# Fitting a nanobody to CheX

How can one binder satisfy oily side chains, charged groups and exposed backbone at once? This site on the chemotaxis protein CheX, from Alphaproteobacteria, brings them together across helices, strands and loops. Covering nonpolar surface is generally favorable, but a polar group stripped of water needs a new partner.

Target sequence: MSELAAPAVVSLSPVLDLQAAEPLRAELMALRGRPLTLDASQVTRLGGLCLQVLMSARKMWAEDGHSLTVDQPSSGFSEQLAAFGEPELQFGA

Starting nanobody (VHH): EVQLVESGGGLVKPGGSLRLSCAASGFLIGFAEMAWFRQAPGKEREFVSKIDFDGSTKYADSVKGRFTISRDNAKNSLYLQMNSLRAEDTAVYYCARDGDIKFDDYDIWGQGTLVTVSS

Backbone model:
Amino acid sequence: MSELAAPAVVSLSPVLDLQAAEPLRAELMALRGRPLTLDASQVTRLGGLCLQVLMSARKMWAEDGHSLTVDQPSSGFSEQLAAFGEPELQFGA
Amino acid sequence: EVQLVESGGGLVKPGGSLRLSCAASGFLIGFAEMAWFRQAPGKEREFVSKIDFDGSTKYADSVKGRFTISRDNAKNSLYLQMNSLRAEDTAVYYCARDGDIKFDDYDIWGQGTLVTVSS
């Protein structure tokens, strides 16, 4: 029997600020163990701590052998992510 | 809508160089595992190179030392720098997103860009 679970989908909250970081982490951890798609279409603010939560989750999913993708990123999400620089530079330093 | 579009293919002489580009839309390339594949006339599609989220890379033996995969997260684009090209590198080149790493199951593919290496 295939062990592949159907991908979970999470709609990210519009405001991913400092106060959103722990709730986001908890929600993602509850879904660990299967492929995950994050819908970023409604995001208007992305804070650095929430970005760290997403990057840590990406690493955890990769260690599990599962994809984690960020789909439909809003222009606000993409612009704020770009302002933080390359993800591997942030973690590879 | 999730999409990948390759460009940069063309005709080049043996020993020459080309740089292929792959523009992604509808998802963030920096969170994805991305790869290049190629298909020569009459042959099966074959793996060329892969880059994962942390920048780690993998290459087919036939291209190691000649090809370099890279990405630019700000431009949401994937690249393949091809140096020291040989006739056997002639193929349609595709970029792809790995949808499930455990199974190497690529879920998004571009339309391809033709590279011809000929005298």

All structures and outcomes here are computed predictions, and none has been checked in the laboratory. Residues are numbered sequentially along each chain, without an antibody numbering scheme. Every substitution is in the binder, mostly within or beside contact points on its loops CDR1, CDR2 and CDR3. Each mutant is made from and compared with the baseline, the best design so far.

## Gly26→Ile and Phe31→Met

In CDR1, Gly26 forms a backbone hydrogen bond with target Gln72. Phe31 rests against target Leu54, Met55, Arg58 and Val70, and its backbone bonds to that arginine. What happens with isoleucine at 26 and methionine at 31?

The modelled interface deteriorates sharply, and no reliable pose emerges. Flexible methionine may replace the ring poorly, but either substitution could be responsible.

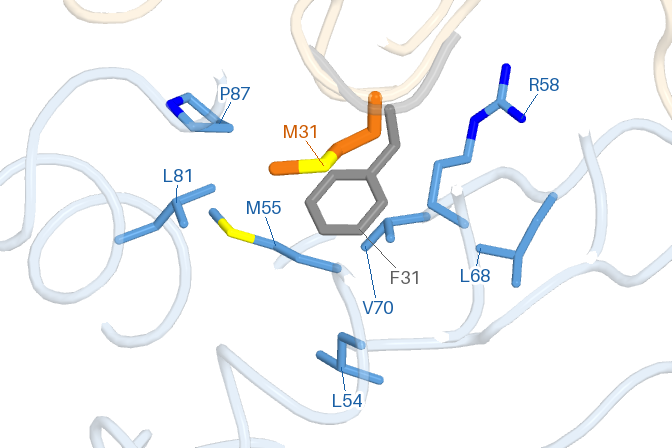
Phe31→Met is overlaid on the baseline pose near target Leu54, Met55, Arg58 and Val70, with the old side chain gray, the new one orange and target residues blue. Only one of the repeated predictions is pictured each time, with dashes for its possible hydrogen bonds; the description keeps to bonds found in a majority of the models.

## Phe31→Asp and Asp98→Gln

Phe31 occupies that largely nonpolar patch, while Asp98 in CDR3 only grazes target Ser67. Can aspartate and glutamine take their respective places?

This mutant comes out far behind in the prediction, with its placement uncertain. The cost of burying a charge at 31 is a likely cause, though the pair does not isolate it.

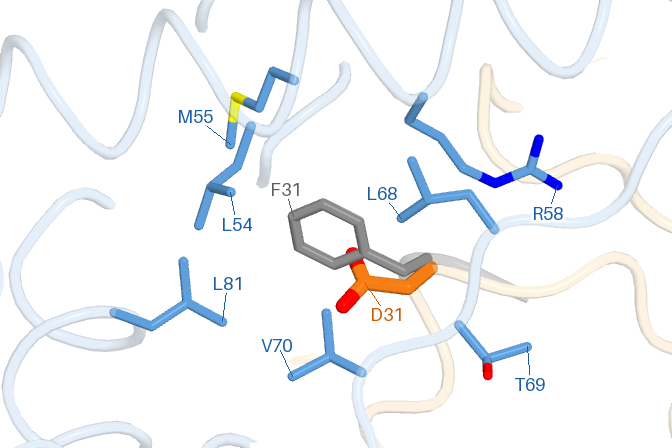
Phe31→Asp is overlaid on the baseline pose beside target Leu54, Met55, Arg58 and Val70.

## Phe27→Tyr

Phe27 in CDR1 lies against target Asp71. What does adding a hydroxyl to its ring do?

Predicted affinity falls steeply. There is no dependable pose to explain why, but the ring tip may have too little room for a hydroxyl, or no partner for it.

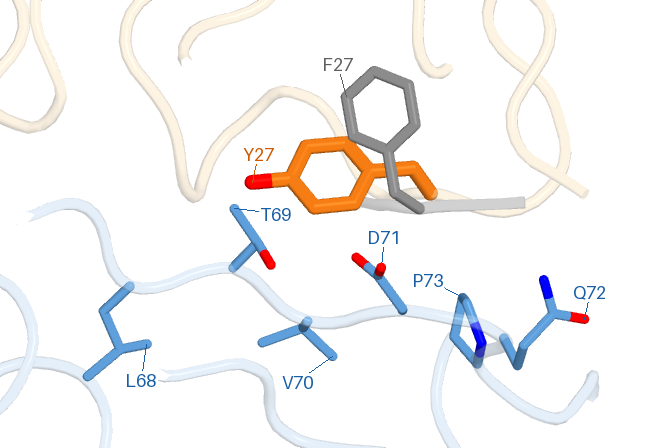
Phe27→Tyr is overlaid on the baseline pose along target Val70, Asp71 and Gln72.

## Phe31→Tyr

Tyrosine preserves the ring with which Phe31 meets target Leu54, Met55, Arg58 and Val70. How does this close relative fare?

Predicted binding is weaker, and the starting design remains the baseline. The mutant's pose is uncertain; plausibly, the hydroxyl gives up water without finding a hydrogen bond in this patch.

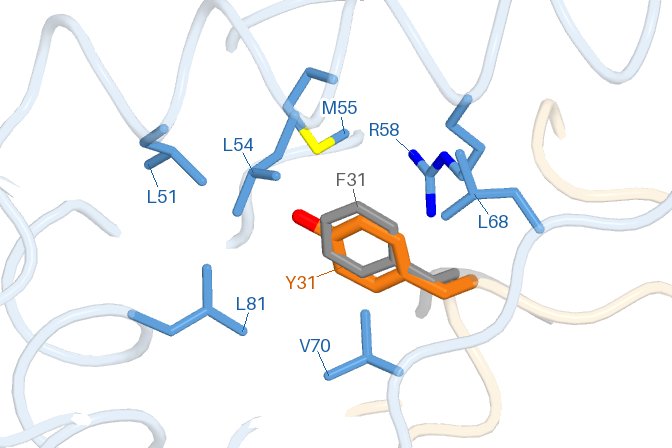
Phe31→Tyr is shown among target Leu54, Met55, Arg58 and Val70.

## Phe53→Tyr and Ile101→Pro

Phe53 in CDR2 contacts target Arg58, Lys59 and Ala62, and Ile101 in CDR3 lies along target Gly65, His66 and Ser67. What follows from tyrosine at 53 and proline at 101?

The modelled interface improves, and both substitutions enter the baseline. The new residues keep the same partners, while binder Asn73 gains contact with target Leu89 and binder Lys102 settles against target Gly65. Proline may steady the loop, or tyrosine may suit its charged neighbors, but neither can be credited alone.

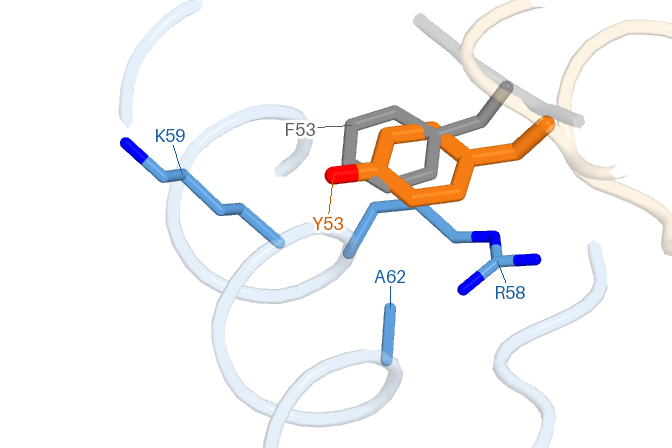
Phe53→Tyr is shown beside target Arg58, Lys59 and Ala62.

## Phe31→Asp

Phe31 now touches target Leu54, Arg58, Leu68, Val70 and Leu89. With both arginine and leucines nearby, what does aspartate do on its own?

It is predicted to weaken binding greatly and yields no trustworthy pose. Any attraction to target Arg58 apparently cannot repay losing the ring and placing a carboxylate among hydrocarbons.

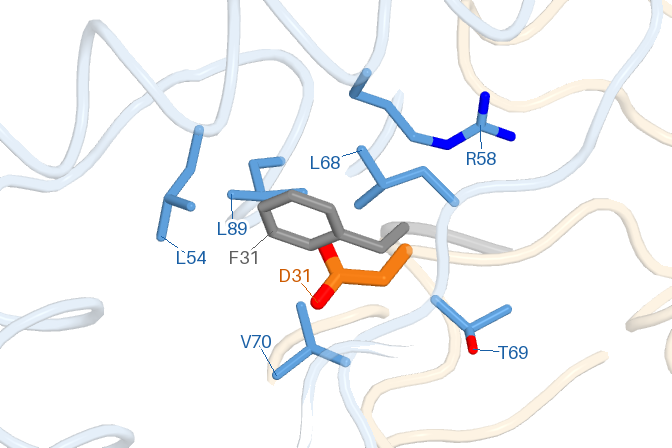
Phe31→Asp is overlaid on the baseline pose near target Leu54, Arg58, Leu68, Val70 and Leu89.

## Gly30→Arg and Phe31→Leu

Gly30 just brushes target Leu89, next to the patch that Phe31 fills. How does the site respond to arginine at 30 and leucine at 31?

Predicted binding is much weaker, with no convincing placement on CheX. Leucine may fill the patch less well than a flat ring, or arginine may crowd the loop; the effects cannot be separated.

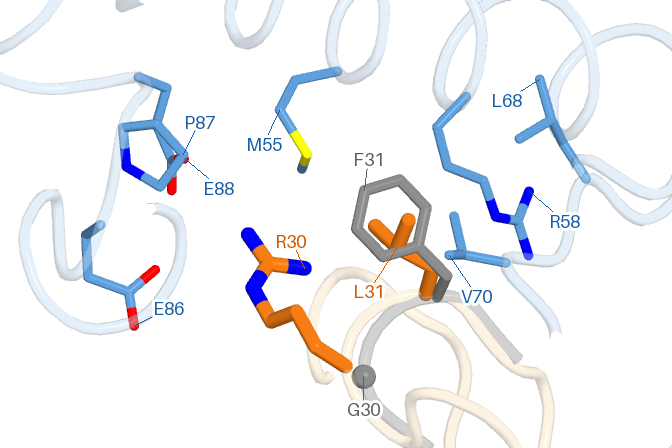
Gly30→Arg and Phe31→Leu are shown with target Met55, Arg58, Val70, Pro87 and Glu88.

## Phe27→Gln and Tyr53→Gln

Phe27 leans on target Asp71, and Tyr53 on target Arg58, Lys59 and Ala62. Both rings have charged neighbors, so what if both become polar glutamine?

Predicted affinity falls a long way, and the pose is unresolved. Glutamine offers hydrogen bonds, but one or both positions may depend on a ring's broad surface.

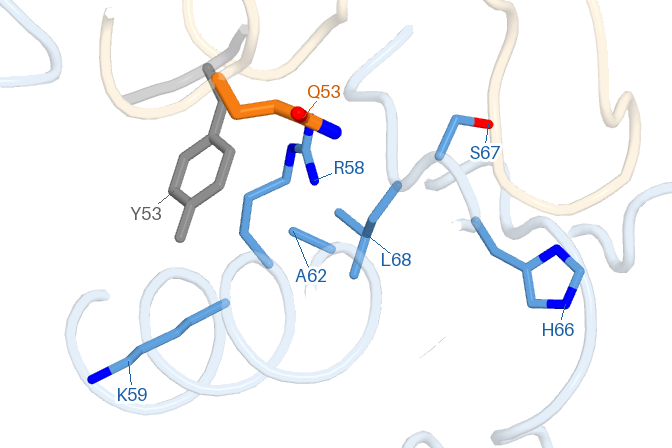
Tyr53→Gln is overlaid on the baseline pose beside target Arg58, Lys59 and Ala62.

## Glu33→Asp and Asp105→Ser

Glu33 in CDR1 forms a salt bridge with target Arg58, while Asp105 in CDR3 has no lasting contact with CheX. What comes of shortening the first acid and replacing the second with serine?

The mutant comes out far ahead in the prediction and becomes the baseline. Asp33 keeps the salt bridge, and Ser105 still lacks a regular partner. Binder Phe31 regains target Met55, while binder Asn73 and Pro101 lose target Leu89 and Gly65, respectively. A shorter acid may hold the bridge with less flexibility, or serine may help shape CDR3; the contacts do not settle which.

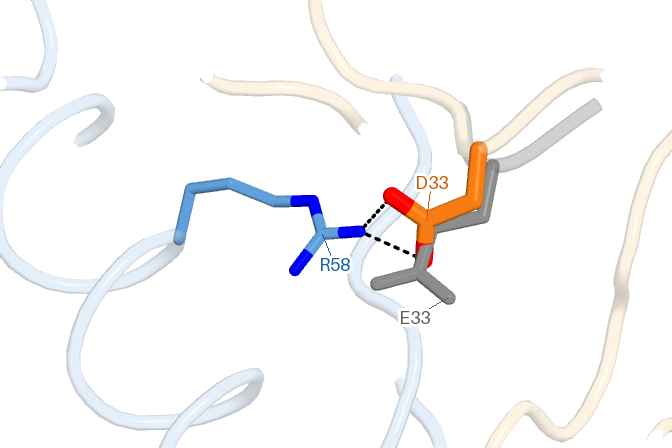
Glu33→Asp is shown with target Arg58.

## Leu28→Phe and Gly30→Phe

Leu28 pairs its backbone with target Val70 and nestles against target Val70, Pro73 and Phe77. Gly30 skims target Leu89 and Phe91. What does phenylalanine at both positions bring?

The modelled interface deteriorates markedly. Phe28 keeps the old contacts and adds target Ser78 and Leu81, and Phe30 reaches target Met55 and Pro87. However, binder Phe31 loses target Met55, Leu68 and Leu89, suggesting that the added bulk displaces a more valuable interaction.

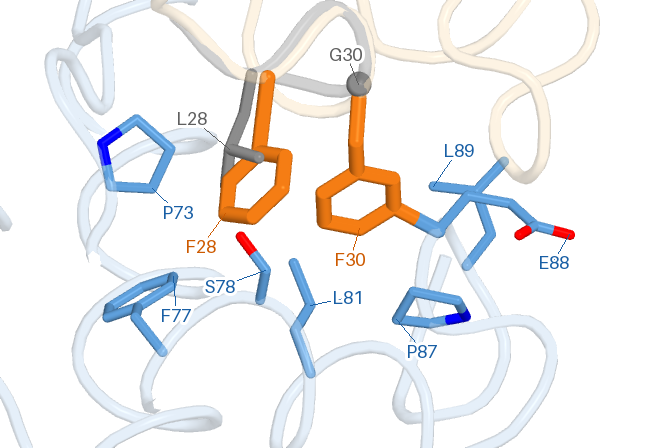
Leu28→Phe and Gly30→Phe are shown with target Pro73, Phe77, Ser78, Leu81 and Pro87.

## Gly26→Ser

Gly26 holds target Gln72 through backbone hydrogen bonding. Does a small polar side chain make a difference?

Predicted affinity stays about level, so the baseline keeps glycine. Ser26 retains the bond between the backbones, which probably does not require glycine.

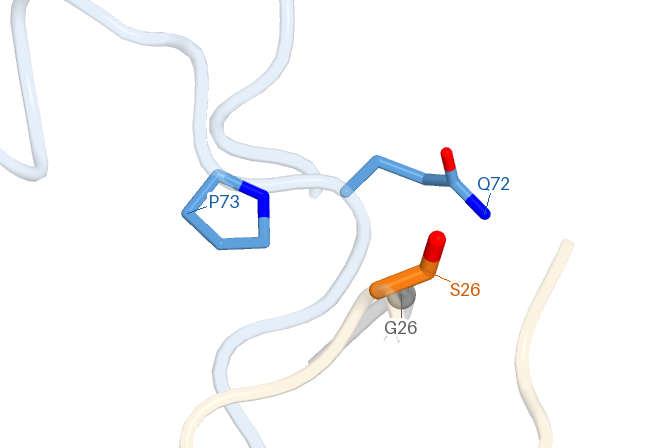
Gly26→Ser is shown beside target Gln72 and Pro73.

## Tyr53→Phe and Phe103→Asn

Tyr53 covers target Arg58, Lys59, Ala62 and Phe91, and Phe103 in CDR3 touches target Leu4. What if the first loses its hydroxyl and the second becomes asparagine?

The prediction is roughly a tie, and neither substitution is kept. Phe53 has the same partners, while Asn103 makes no persistent contact. Unless the effects cancel, both the hydroxyl and the contact with target Leu4 seem dispensable.

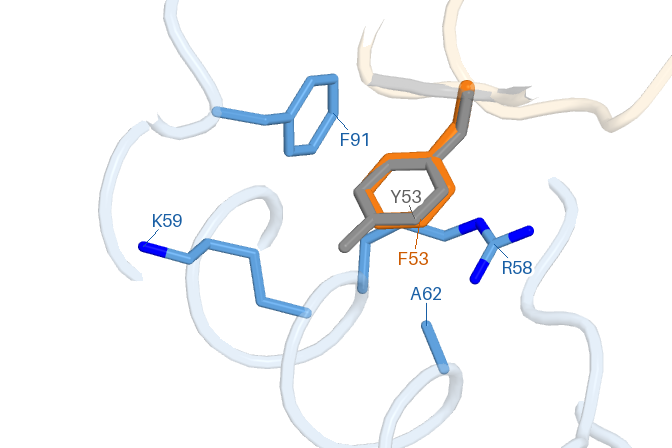
Tyr53→Phe is shown with target Arg58, Lys59, Ala62 and Phe91.

## Asp98→Leu

Asp98 makes only glancing contact with target Ser67. How does exchanging its charge for a hydrocarbon play out?

Predicted binding is essentially unchanged, and aspartate stays. Leu98 remains peripheral, which may explain the tolerance. Nearby, binder Pro101 regains target Gly65, while binder Lys102 loses its backbone bond to that glycine and meets target His66.

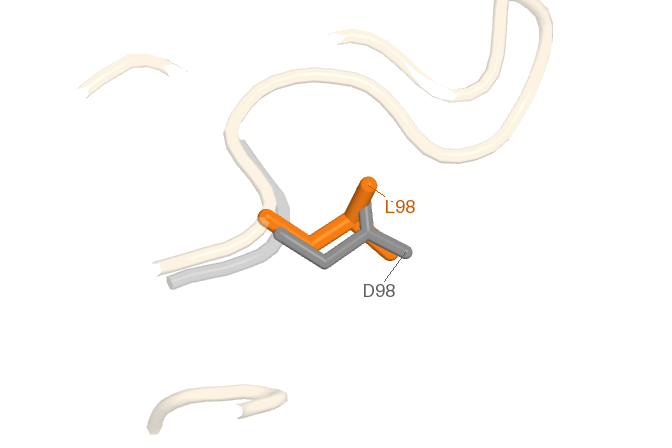
Asp98→Leu is shown with no target residue close enough to draw.

## Phe27→Leu

Phe27 sits against target Asp71. Can leucine, nonpolar but ringless, do the same job?

This mutant comes out behind in the prediction. Leu27 only skims the target from Val70 to Pro73. Binder Gly99 loses a hydrogen bond to target Ser67, although binder Glu1 gains one to target Gln72 and binder Lys102 meets target His66. Together with the tyrosine result, this suggests a preference for a flat ring without a polar tip.

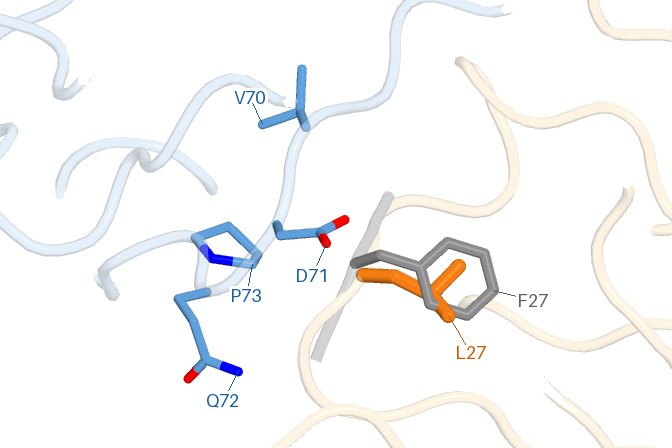
Phe27→Leu is shown along target Val70, Asp71, Gln72 and Pro73.

## Tyr53→Leu

Tyr53 spans target Arg58, Lys59, Ala62 and Phe91. What does leucine do here?

The substitution is predicted to weaken binding severely. Leu53 touches target Arg58, Trp61 and Ala62, and its neighbors rearrange. Despite new contacts from binder Gly30, Phe31 and Asp54, target Arg58 loses its salt bridge to binder Asp33 and its hydrogen bond to the backbone of binder Phe31. A ring at 53 may therefore help position that arginine.

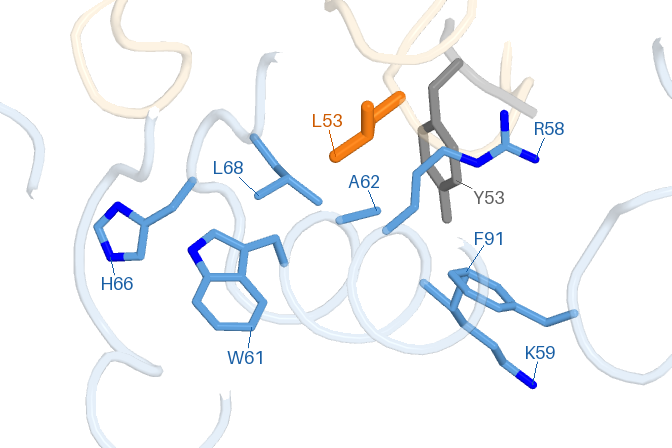
Tyr53→Leu is shown among target Arg58, Lys59, Trp61, Ala62 and Phe91.

## Gly26→Thr

Gly26 still hydrogen-bonds to target Gln72. What is the effect of threonine, which is both polar and branched?

Predicted affinity rises, and Thr26 joins the baseline. The backbone pairing persists, and binder Asn73, in the framework, gains a hydrogen bond to the backbone of target Glu88. Since serine makes little difference, threonine's branching may favor a useful loop shape, though the local contacts do not explain the gain.

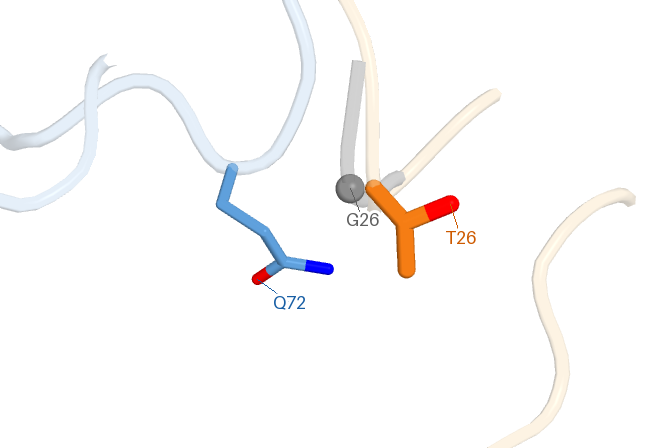
Gly26→Thr is shown beside target Gln72.

## Arg97→Met and Asp100→Val

In CDR3, Arg97 lies against target Thr69 and forms a salt bridge with target Asp71. Asp100 touches target Pro35 and hydrogen-bonds to target His66. How do nonpolar methionine and valine fare in their places?

Predicted binding is far weaker, no reliable pose is found, and the baseline stands. Neither new side chain can reproduce the polar interactions, a likely cause, although their separate contributions are unknown.

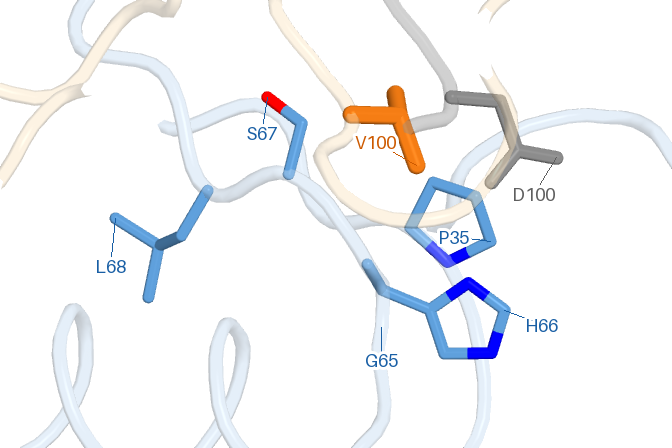
Asp100→Val is overlaid on the baseline pose near target Pro35, Gly65, His66 and Ser67.

## What CheX asks of a binder

The best design overall carries Gly26→Thr, Glu33→Asp, Phe53→Tyr, Ile101→Pro and Asp105→Ser. It comes out far ahead of the start in the prediction, with a confidently modelled interface.

Final sequence: EVQLVESGGGLVKPGGSLRLSCAASTFLIGFADMAWFRQAPGKEREFVSKIDYDGSTKYADSVKGRFTISRDNAKNSLYLQMNSLRAEDTAVYYCARDGDPKFDSYDIWGQGTLVTVSS

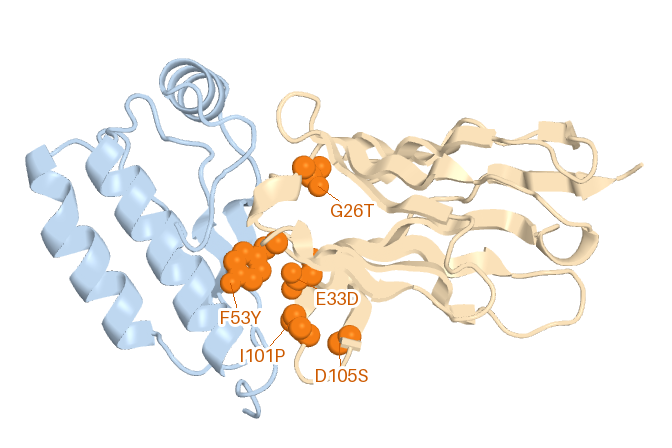
The whole final complex shows CheX in pale blue and the binder in pale orange, with side chains that differ from the start as orange spheres.

The predictions favor a binder organized around target Arg58 and the nonpolar patch beside it. Phenylalanine at binder position 31 fills the patch, an aromatic ring at 53 lies along the arginine, and an acid at 33 pairs with its charge. Aspartate at 33 is favored together with serine at 105, and proline at 101 together with tyrosine at 53.

Along the target strand, the favored binder has threonine at 26, phenylalanine at 27 and leucine at 28, with backbone bonds to target Gln72 and Val70. It also keeps Arg97 and Asp100 as polar partners for target Asp71 and His66. Binder positions 98 and 103 appear more forgiving.

The predictions argue against a hydroxyl on the rings at 27 or 31, an acid at 31, leucine at 27 or 53, bulky rings at both 28 and 30, and making both 97 and 100 nonpolar. Added contact appears to be a poor trade when it disturbs binder Phe31 or the network around target Arg58.